# Side-chain replacements in a minibinder against a Moraxellaceae protein

The target is a PD-(D/E)XK endonuclease-like domain-containing protein from Moraxellaceae.

Target sequence: MNAYVNPTRIIPIRASSLSDLFDCPARWEAKNLLNKRNPAGARTRLGTAIHEAVTQWDHLNLIGEEVSLEECEEILHHQIWQPNEEVDWSDLDQNSAESIGQSLMHKYITHIAPTQKFIGVEVRCESLILADLGIELTGTIDRIYENEDGELGISDIKTGKAAVGSDGVVKTVGHAPQMGIYTVLAAHALQEPVTAPARIYGLTTGKTDKGQHVGIGEIESPAEVLLGTEEDPGLLHHAAKIIKHGTFYGNSKSMLCNEKFCPAYATCKFRK

The 80-residue starting binder: MRSPAFRRRARRIAAELRPKLVAYARRRGADEEHVEKVLRARVLASPEGLYIFLDEDGRALAIVLYKGGKARKFIIVRRR

Modelled complex:
């Protein structure tokens, strides 16, 4: 075959890992290419537990089956107390994590889910090989929603201490590249244009009820920063360049540049 | 659901993009069979200017970003 660009090496990029690559390429390499692991942080595990619990709620409602709050609470409990990974609970104990998780799960189910029309939950998309870049985009989309005009959009659940500001505004800065990948994957997987804004469901994991907020943010046109132009290359071009040339430099200013969150921290020459 | 005006504009732009995409594909070594697939491709368009060209089986052939009145980026998509 002589027709198209046919790179001999295709590098898979999961949508959820792209921001890590730009935050610290050295950390991304350690986690994604060298498969090095630290114990998960307690709040990271909490985020996973919340995600799994609310996904059960939305999935069963999508397929028309009954689901109870108690069933979702049991999933959350299991995710916290019997995780499938080693977790460092030193800065947030399991009882506190479960309490926070139950509060946020309840707030999501009460305040976010009823306002959304989901048509897909945990949508595993067929991958796309972008031949010009030598990369394969992959991802599982948290939700596909339909707005009141019948337009399709993607949405994603984000947890963390700062997911929703004290003013109730969801933090959307930095999420457009991941949402851009999801938009492209979703349009292909669904065979339909994805034209509604990307939605971020923010769930703030504060230790008190006041610090346990939920909210919805929107990102317009998330694919633009991802794809760029011929004159002004997008983030996907830069990601491919880093990975293909092996330029996994470190960013000592990353908030995750520490022994707890970076599996390469002990030996990293960039940590200064 | 997109407006009739948006759909008309998207069809016009897709028609503009198709010969440009053919030219791009030929520069990348496409044979006549691939050119024919592009010529017949169904197009998914978005307001942000994302145009996805699909073959008759619904598989992506290319992605084009159209912004500021012109094609800004062509990306060839390959099957696994």
């Amino acid at each position: 075959m002589n027709a198209y660009v046919n790179p001999t090496r295709i590098i898979p990029i999961r949508a959820s890992s792209l921001s890590d690559l730009f935050d610290c390429p050295a950390r991304w390499e350690a986690k994604n290419l060298l498969n090095k692991r630290n114990p998960a942080g307690a709040r990271t595990r909490l985020g996973t537990a919340i995600h799994e619990a609310v996904t059960q709620w939305d999935h069963l409602n999508l397929i028309g089956e009954e689901v109870s709050l108690e069933e979702c609470e049991e999933i959350l409990h299991h995710q916290i107390w019997q995780p499938n990974e080693e977790v460092d609970w030193s800065d947030l104990d399991q009882n506190s994590a479960e309490s926070i998780g139950q509060s946020l799960m309840h707030k999501y189910i009460t305040h976010i889910a009823p306002t959304q029309k989901f048509i897909g939950v945990e949508v595993r998309c067929e991958s796309l090989i972008l031949a010009d870049l030598g990369i394969e985009l992959t991802g599982t989309i948290d939700r596909i929603y339909e707005n009141e005009d019948g337009e399709l959009g993607i949405s994603d659940i984000k947890t963390g201490k700062a997911a929703v500001g004290s003013d109730g505004v969801v933090k959307t800065v930095g999420h457009a590249p991941q949402m851009g990948i999801y938009t492209v994957l979703a349009a292909h997987a669904l065979q339909e244009p994805v034209t509604a804004p990307a939605r971020i469901y923010g769930l703030t994991t504060g230790k008190t009820d006041k610090g346990q907020h939920v909210g919805i943010g929107e990102i317009e046109s998330p694919a633009e920063v991802l794809l760029g132009t011929e004159e002004d290359p997008g983030l996907l071009h830069h990601a491919a360049k880093i990975i293909k040339h092996g330029t996994f430099y470190g960013n000592s200013k990353s908030m995750l540049c520490n022994e707890k969150f970076c599996p390469a921290y002990a030996t990293c020459k960039f940590r200064k | 659901m997109r407006s009739p005006a948006f759909r008309r504009r998207a069809r016009r732009i897709a028609a503009e993009l198709r010969p440009k995409l053919v030219a791009y594909a030929r520069r990348r070594g496409a044979d006549e069979e691939h050119v024919e697939k592009v010529l017949r491709a169904r197009v998914l368009a978005s307001p942000e200017g994302l145009y996805i060209f699909l073959d008759e089986d619904g598989r992506a052939l290319a992605i084009v970003l159209y912004k500021g009145g012109k094609a800004r980026k062509f990306i060839i998509v390959r099957r696994r």

The binder's fourth strand runs alongside target I129 and A131, joined to them by backbone hydrogen bonds from binder R78 and I76. Binder Y24 and R28 meet target D132, while binder A30 and H34 rest on target Y4. Binder L44 lies against the target's A187 and Q191 to P193.

All structures and effects here are computed from predicted complexes, not measured. Each variant is compared with the parent sequence, the best design up to that point. Replacements always refer to the binder.

## R28→Y/A30→V/L50→E

Is R28→Y/A30→V/L50→E predicted to compromise recognition of the target? Yes, severely, and the parent sequence stays.

The model cannot place this variant reliably. In the parent, R28 forms a salt bridge with target D132, A30 rests on target Y4, and L50 grazes target V184 and L227. Losing the charge pair, crowding Y4 or putting an acid beside hydrophobic residues could each be responsible.

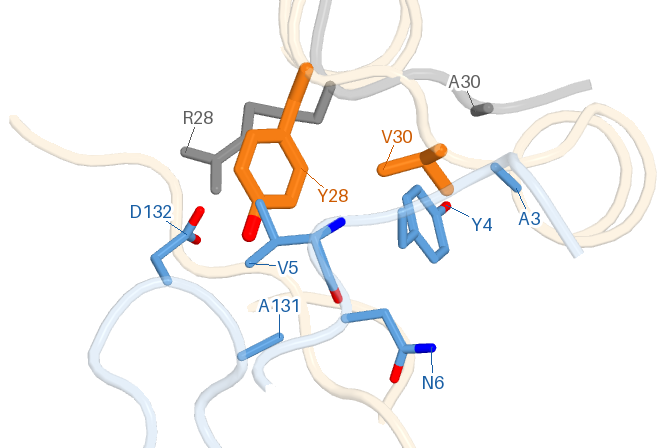
R28→Y/A30→V overlaid on the parent's pose near target Y4, V5 and D132, with old side chains gray, new ones orange and target residues blue. Each close-up shows one of several predicted models, with close polar atoms joined by dashes; only those that persist from model to model count as bonds in the text.

## D31→P

Is predicted binding gained or reduced with D31→P? Gained, and this becomes the parent sequence.

The loop aspartate has no lasting target contact, whereas proline packs against target Y4. Binder H34 also gains a hydrogen bond to Y4, and binder R78 now leans on it. Proline probably helps by stiffening the loop and offering the tyrosine a nonpolar surface.

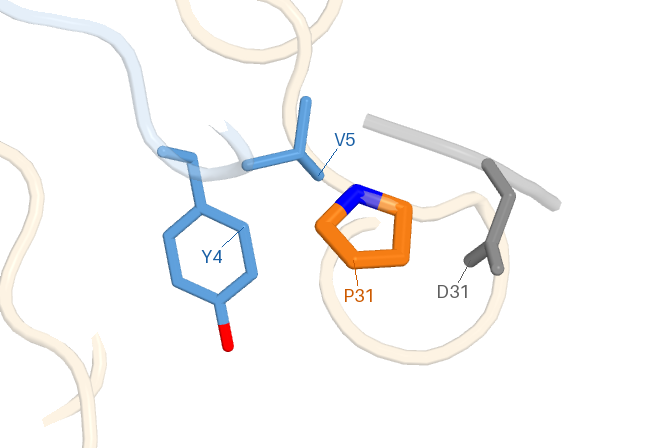
D31→P with the two binders superimposed, beside target Y4 and V5.

## F74→E

Is F74→E a gain-of-affinity substitution in the model? No, it reduces predicted affinity and is dropped.

Both side chains, on the fourth strand, only brush target D132 and E230. A glutamate near two acids may be repelled even without close contact. Binder H34 also loses its packing on target Y4.

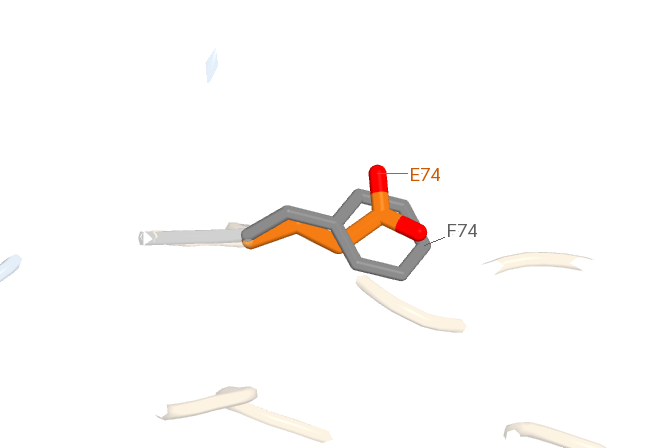
F74→E, with no target residue close enough to be drawn.

## Y24→W/R59→A/R78→H

Does Y24→W/R59→A/R78→H compromise modelled recognition? Yes, badly, so the parent stays.

Tryptophan in the first helix still touches target D132 but lacks tyrosine's hydrogen bond to it. Binder I76 loses its hold on D132 too, and binder H34 its hydrogen bond to target Y4. H78 keeps arginine's contacts and adds a bond to the backbone of target A3, while position 59 stays at the fringe of target H188. The weakened grip on D132 is a plausible cause, though no replacement is isolated.

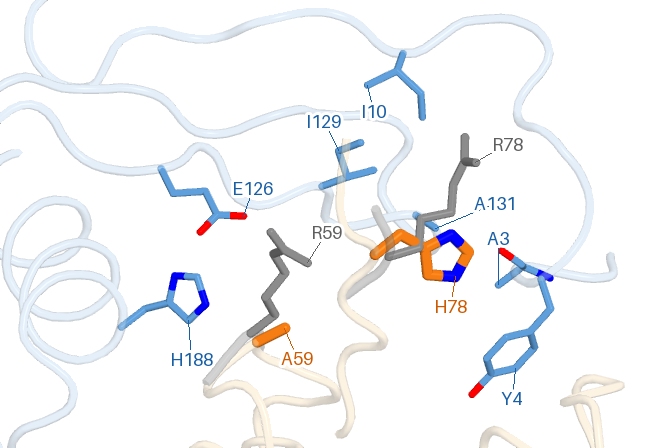
R78→H and R59→A near target A3, Y4, I129, A131 and H188.

## P31→K/I75→V

Is binding expected to be gained or reduced with P31→K/I75→V? Reduced, and neither replacement is kept.

Lysine gives up proline's contact with target Y4, and binder A30 and H34 let go of it as well. Valine still packs on target L130, and a new hydrogen bond from binder R2 to target T195 does not compensate. The losses at Y4 seem the likelier cause, although the smaller valine may contribute.

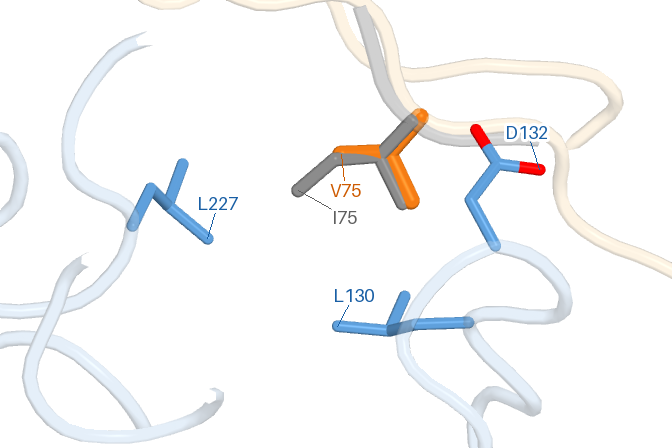
I75→V among target L130, D132 and L227.

## L44→F/F74→P

Is L44→F/F74→P predicted to be a gain-of-affinity change? No, expected affinity falls sharply, and the parent stays.

No dependable placement emerges. L44, on the first strand, normally fits against target A187, Q191, E192 and P193, where phenylalanine may be too bulky. Proline lacks a backbone NH and could disrupt the fourth strand. Either might be enough.

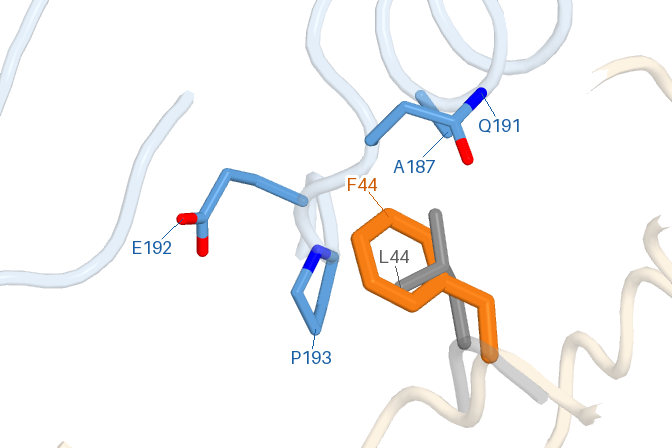
L44→F beside target A187, Q191, E192 and P193.

## K73→R

Does K73→R compromise predicted recognition? No, recognition is essentially unaffected, and the parent keeps its lysine.

Both long, positive side chains pack on target T229 from the fourth strand. Arginine's extra hydrogen-bonding capacity finds no partner in this variant.

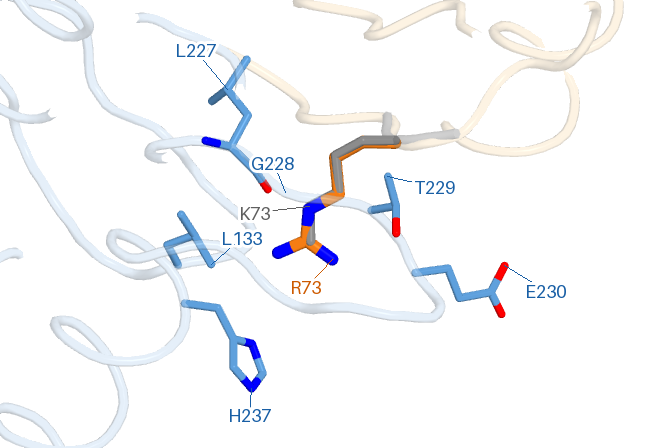
K73→R near target L227, T229, E230 and H237.

## M1→W/R2→H/H34→M

Is computed binding gained or reduced with M1→W/R2→H/H34→M? Reduced, so the variant is set aside.

At the binder's N-terminus, tryptophan only skims target E151 and T195. H2 trades arginine's salt bridge with E151 for a hydrogen bond to the backbone of target G150. In the second helix, methionine packs on target Y4 without histidine's hydrogen bond, and binder R78 slips off Y4. A looser hold on that tyrosine may again matter, but the effects cannot be separated.

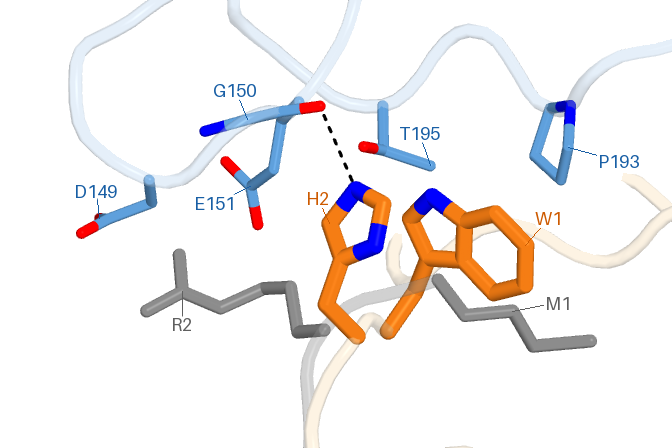
M1→W/R2→H near target G150, E151 and T195.

## I76→V

Is I76→V a gain-of-affinity substitution by prediction? No, it greatly reduces modelled affinity, and isoleucine stays.

Valine preserves the backbone hydrogen bonds to target A131 and D132 but loses the packing against both, and against target Y4. It is just one carbon smaller, which suggests that this strand position needs isoleucine's reach as well as its backbone pairing.

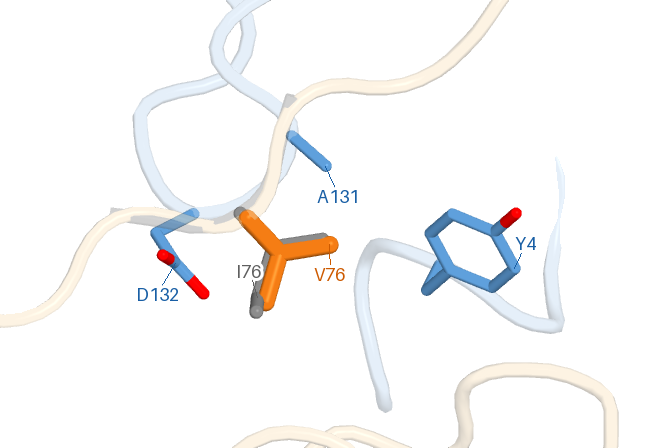
I76→V beside target Y4, A131 and D132.

## R2→L/K73→R/F74→R

Is R2→L/K73→R/F74→R expected to compromise recognition? No, predicted recognition improves, and all three enter the parent sequence.

L2 gives up the salt bridge with target E151 and packs on target P193. R73 now hydrogen-bonds to the backbones of target L227 and T229, while R74 forms a salt bridge and a backbone hydrogen bond with target E230. The gain comes despite binder L44 leaving P193 and binder E48 losing its bond to target A223.

A positive charge at 74 would suit the acidic surroundings, consistent with glutamate's poor showing there. K73→R alone was neutral, so the improvement probably needs at least one of its companions.

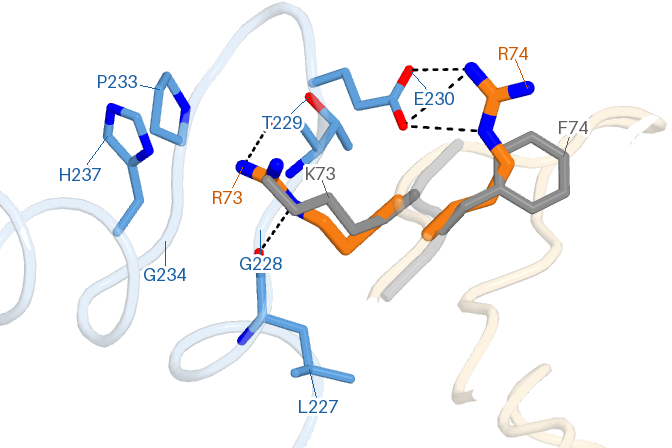
K73→R/F74→R near target L227, T229, E230 and H237.

## L54→I/I63→Y

Is predicted binding gained or reduced with L54→I/I63→Y? Much reduced, and the parent stays.

Both strand positions go from glancing contact to real packing, I54 on target Q191 and Y63 on target L128 and V184. However, binder E48 loses its packing on target S221, binder L50 leaves V184, and binder R73 loses its bond to target T229. The bulky tyrosine may push the sheet out of position, though it is not tested alone.

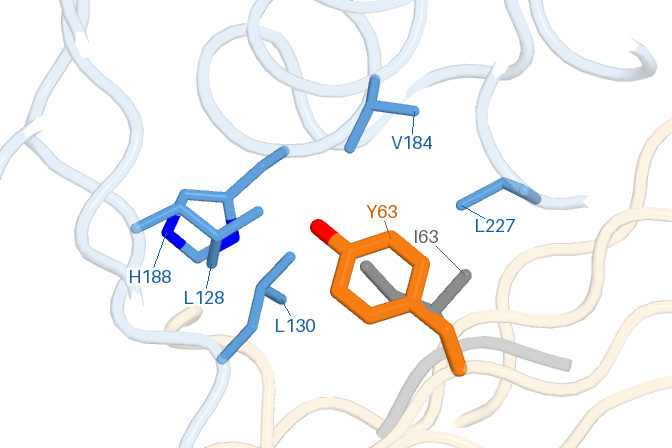
I63→Y among target L128, L130, V184, H188 and L227.

## Y24→F/L50→Y/L65→I

Is Y24→F/L50→Y/L65→I a gain-of-affinity change in the model? No, computed affinity drops steeply, and none is kept.

Without the hydroxyl, F24 loses the hydrogen bond to target D132 and nearly all contact with it. Y50 exchanges leucine's packing on target V184 for T183, A223 and L227, and bonds to the backbone of V194. I65 still touches L227, but binder R73 loses its bond to that residue and binder R74 its salt bridge with target E230. Both variants that remove Y24 fare badly, hinting that its hydroxyl matters, although each carries other replacements.

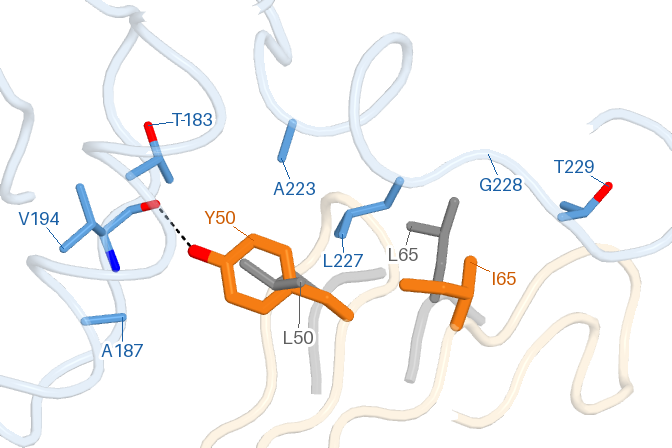
L50→Y/L65→I near target T183, V194, A223 and L227.

## R28→L/E48→D

Does R28→L/E48→D compromise recognition in the prediction? No, modelled recognition improves, making this the parent sequence.

By now R28, in the first helix, has only fleeting contact with target N2 and D132. Leucine packs on both and on target Y4, and its backbone hydrogen-bonds to N2. The shorter loop residue D48 retains glutamate's contacts with target S221. Binder I52 gains packing on target V184, while binder I76 loses its packing on D132. Leucine's closer fit is an appealing explanation, but D48 may share the credit.

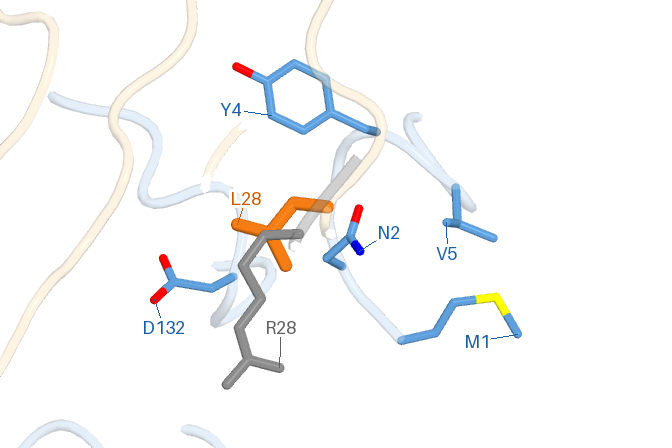
R28→L beside target N2, Y4, V5 and D132.

## A30→S/L65→E/R78→N

Is expected binding gained or reduced with A30→S/L65→E/R78→N? Heavily reduced, so the parent stays.

The model finds no convincing arrangement. In the parent, A30 sits on target Y4, L65 lies near target L227 and G228, and R78 stretches across target A3, Y4, I129 and A131. Serine and glutamate bring polarity to largely nonpolar spots, and asparagine is probably too short to cover arginine's surface. Their separate costs are unknown.

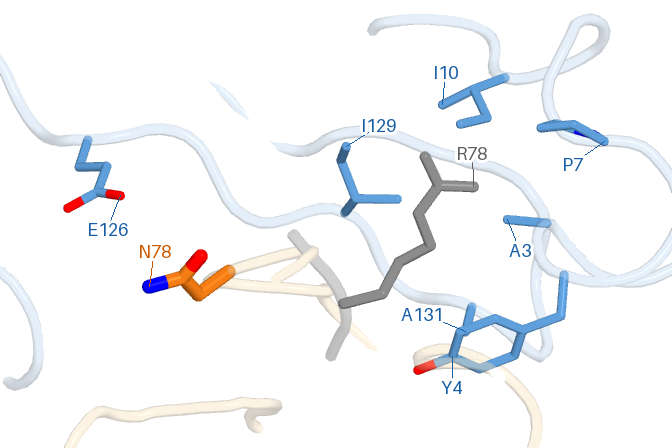
R78→N overlaid on the parent's pose near target A3, Y4, I129 and A131.

## What the target asks of a binder

The best design carries R2→L/R28→L/D31→P/E48→D/K73→R/F74→R. It has a confidently modelled interface and is predicted to bind far better than the starting design.

Its sequence: MLSPAFRRRARRIAAELRPKLVAYARRLGAPEEHVEKVLRARVLASPDGLYIFLDEDGRALAIVLYKGGKARRRIIVRRR

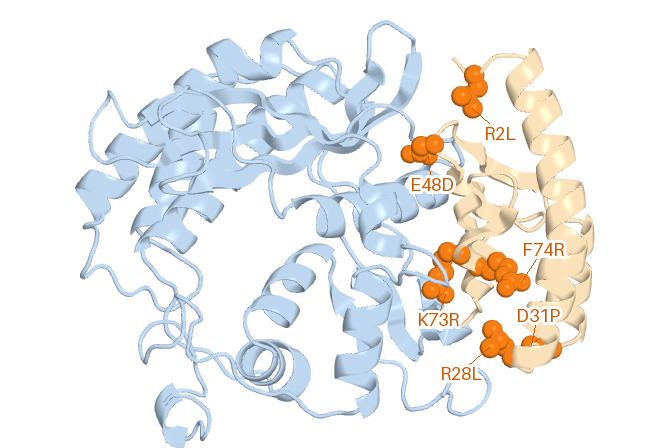
The final complex, with the target pale blue, the binder pale orange and side chains that differ from the start as orange spheres.

The predictions favor a binder that pairs its backbone with target I129 and A131 and surrounds target Y4 with close packing. The clearest evidence, from single replacements, supports isoleucine at binder position 76 and proline at 31. Binder L28, A30 and the long R78 complete that patch, and binder Y24 offers a hydroxyl to target D132.

Near target T229 and E230, the models favor positive side chains at binder positions 73 and 74. Along the target's V184 to P193 stretch, they favor moderately sized aliphatic residues such as binder L2, L44, L50 and I52, with a small acid at 48 meeting target S221. These preferences rest mainly on combined replacements and retained contacts, so they are less certain.

The predictions argue against shortening binder I76 or placing an acid at 74. More tentatively, they discourage removing Y24's hydroxyl, putting aromatics at 44, 50 or 63, acids at 50 or 65, or proline in the fourth strand. New contacts appear to be a poor trade when they loosen the hold on target Y4, D132 or E230.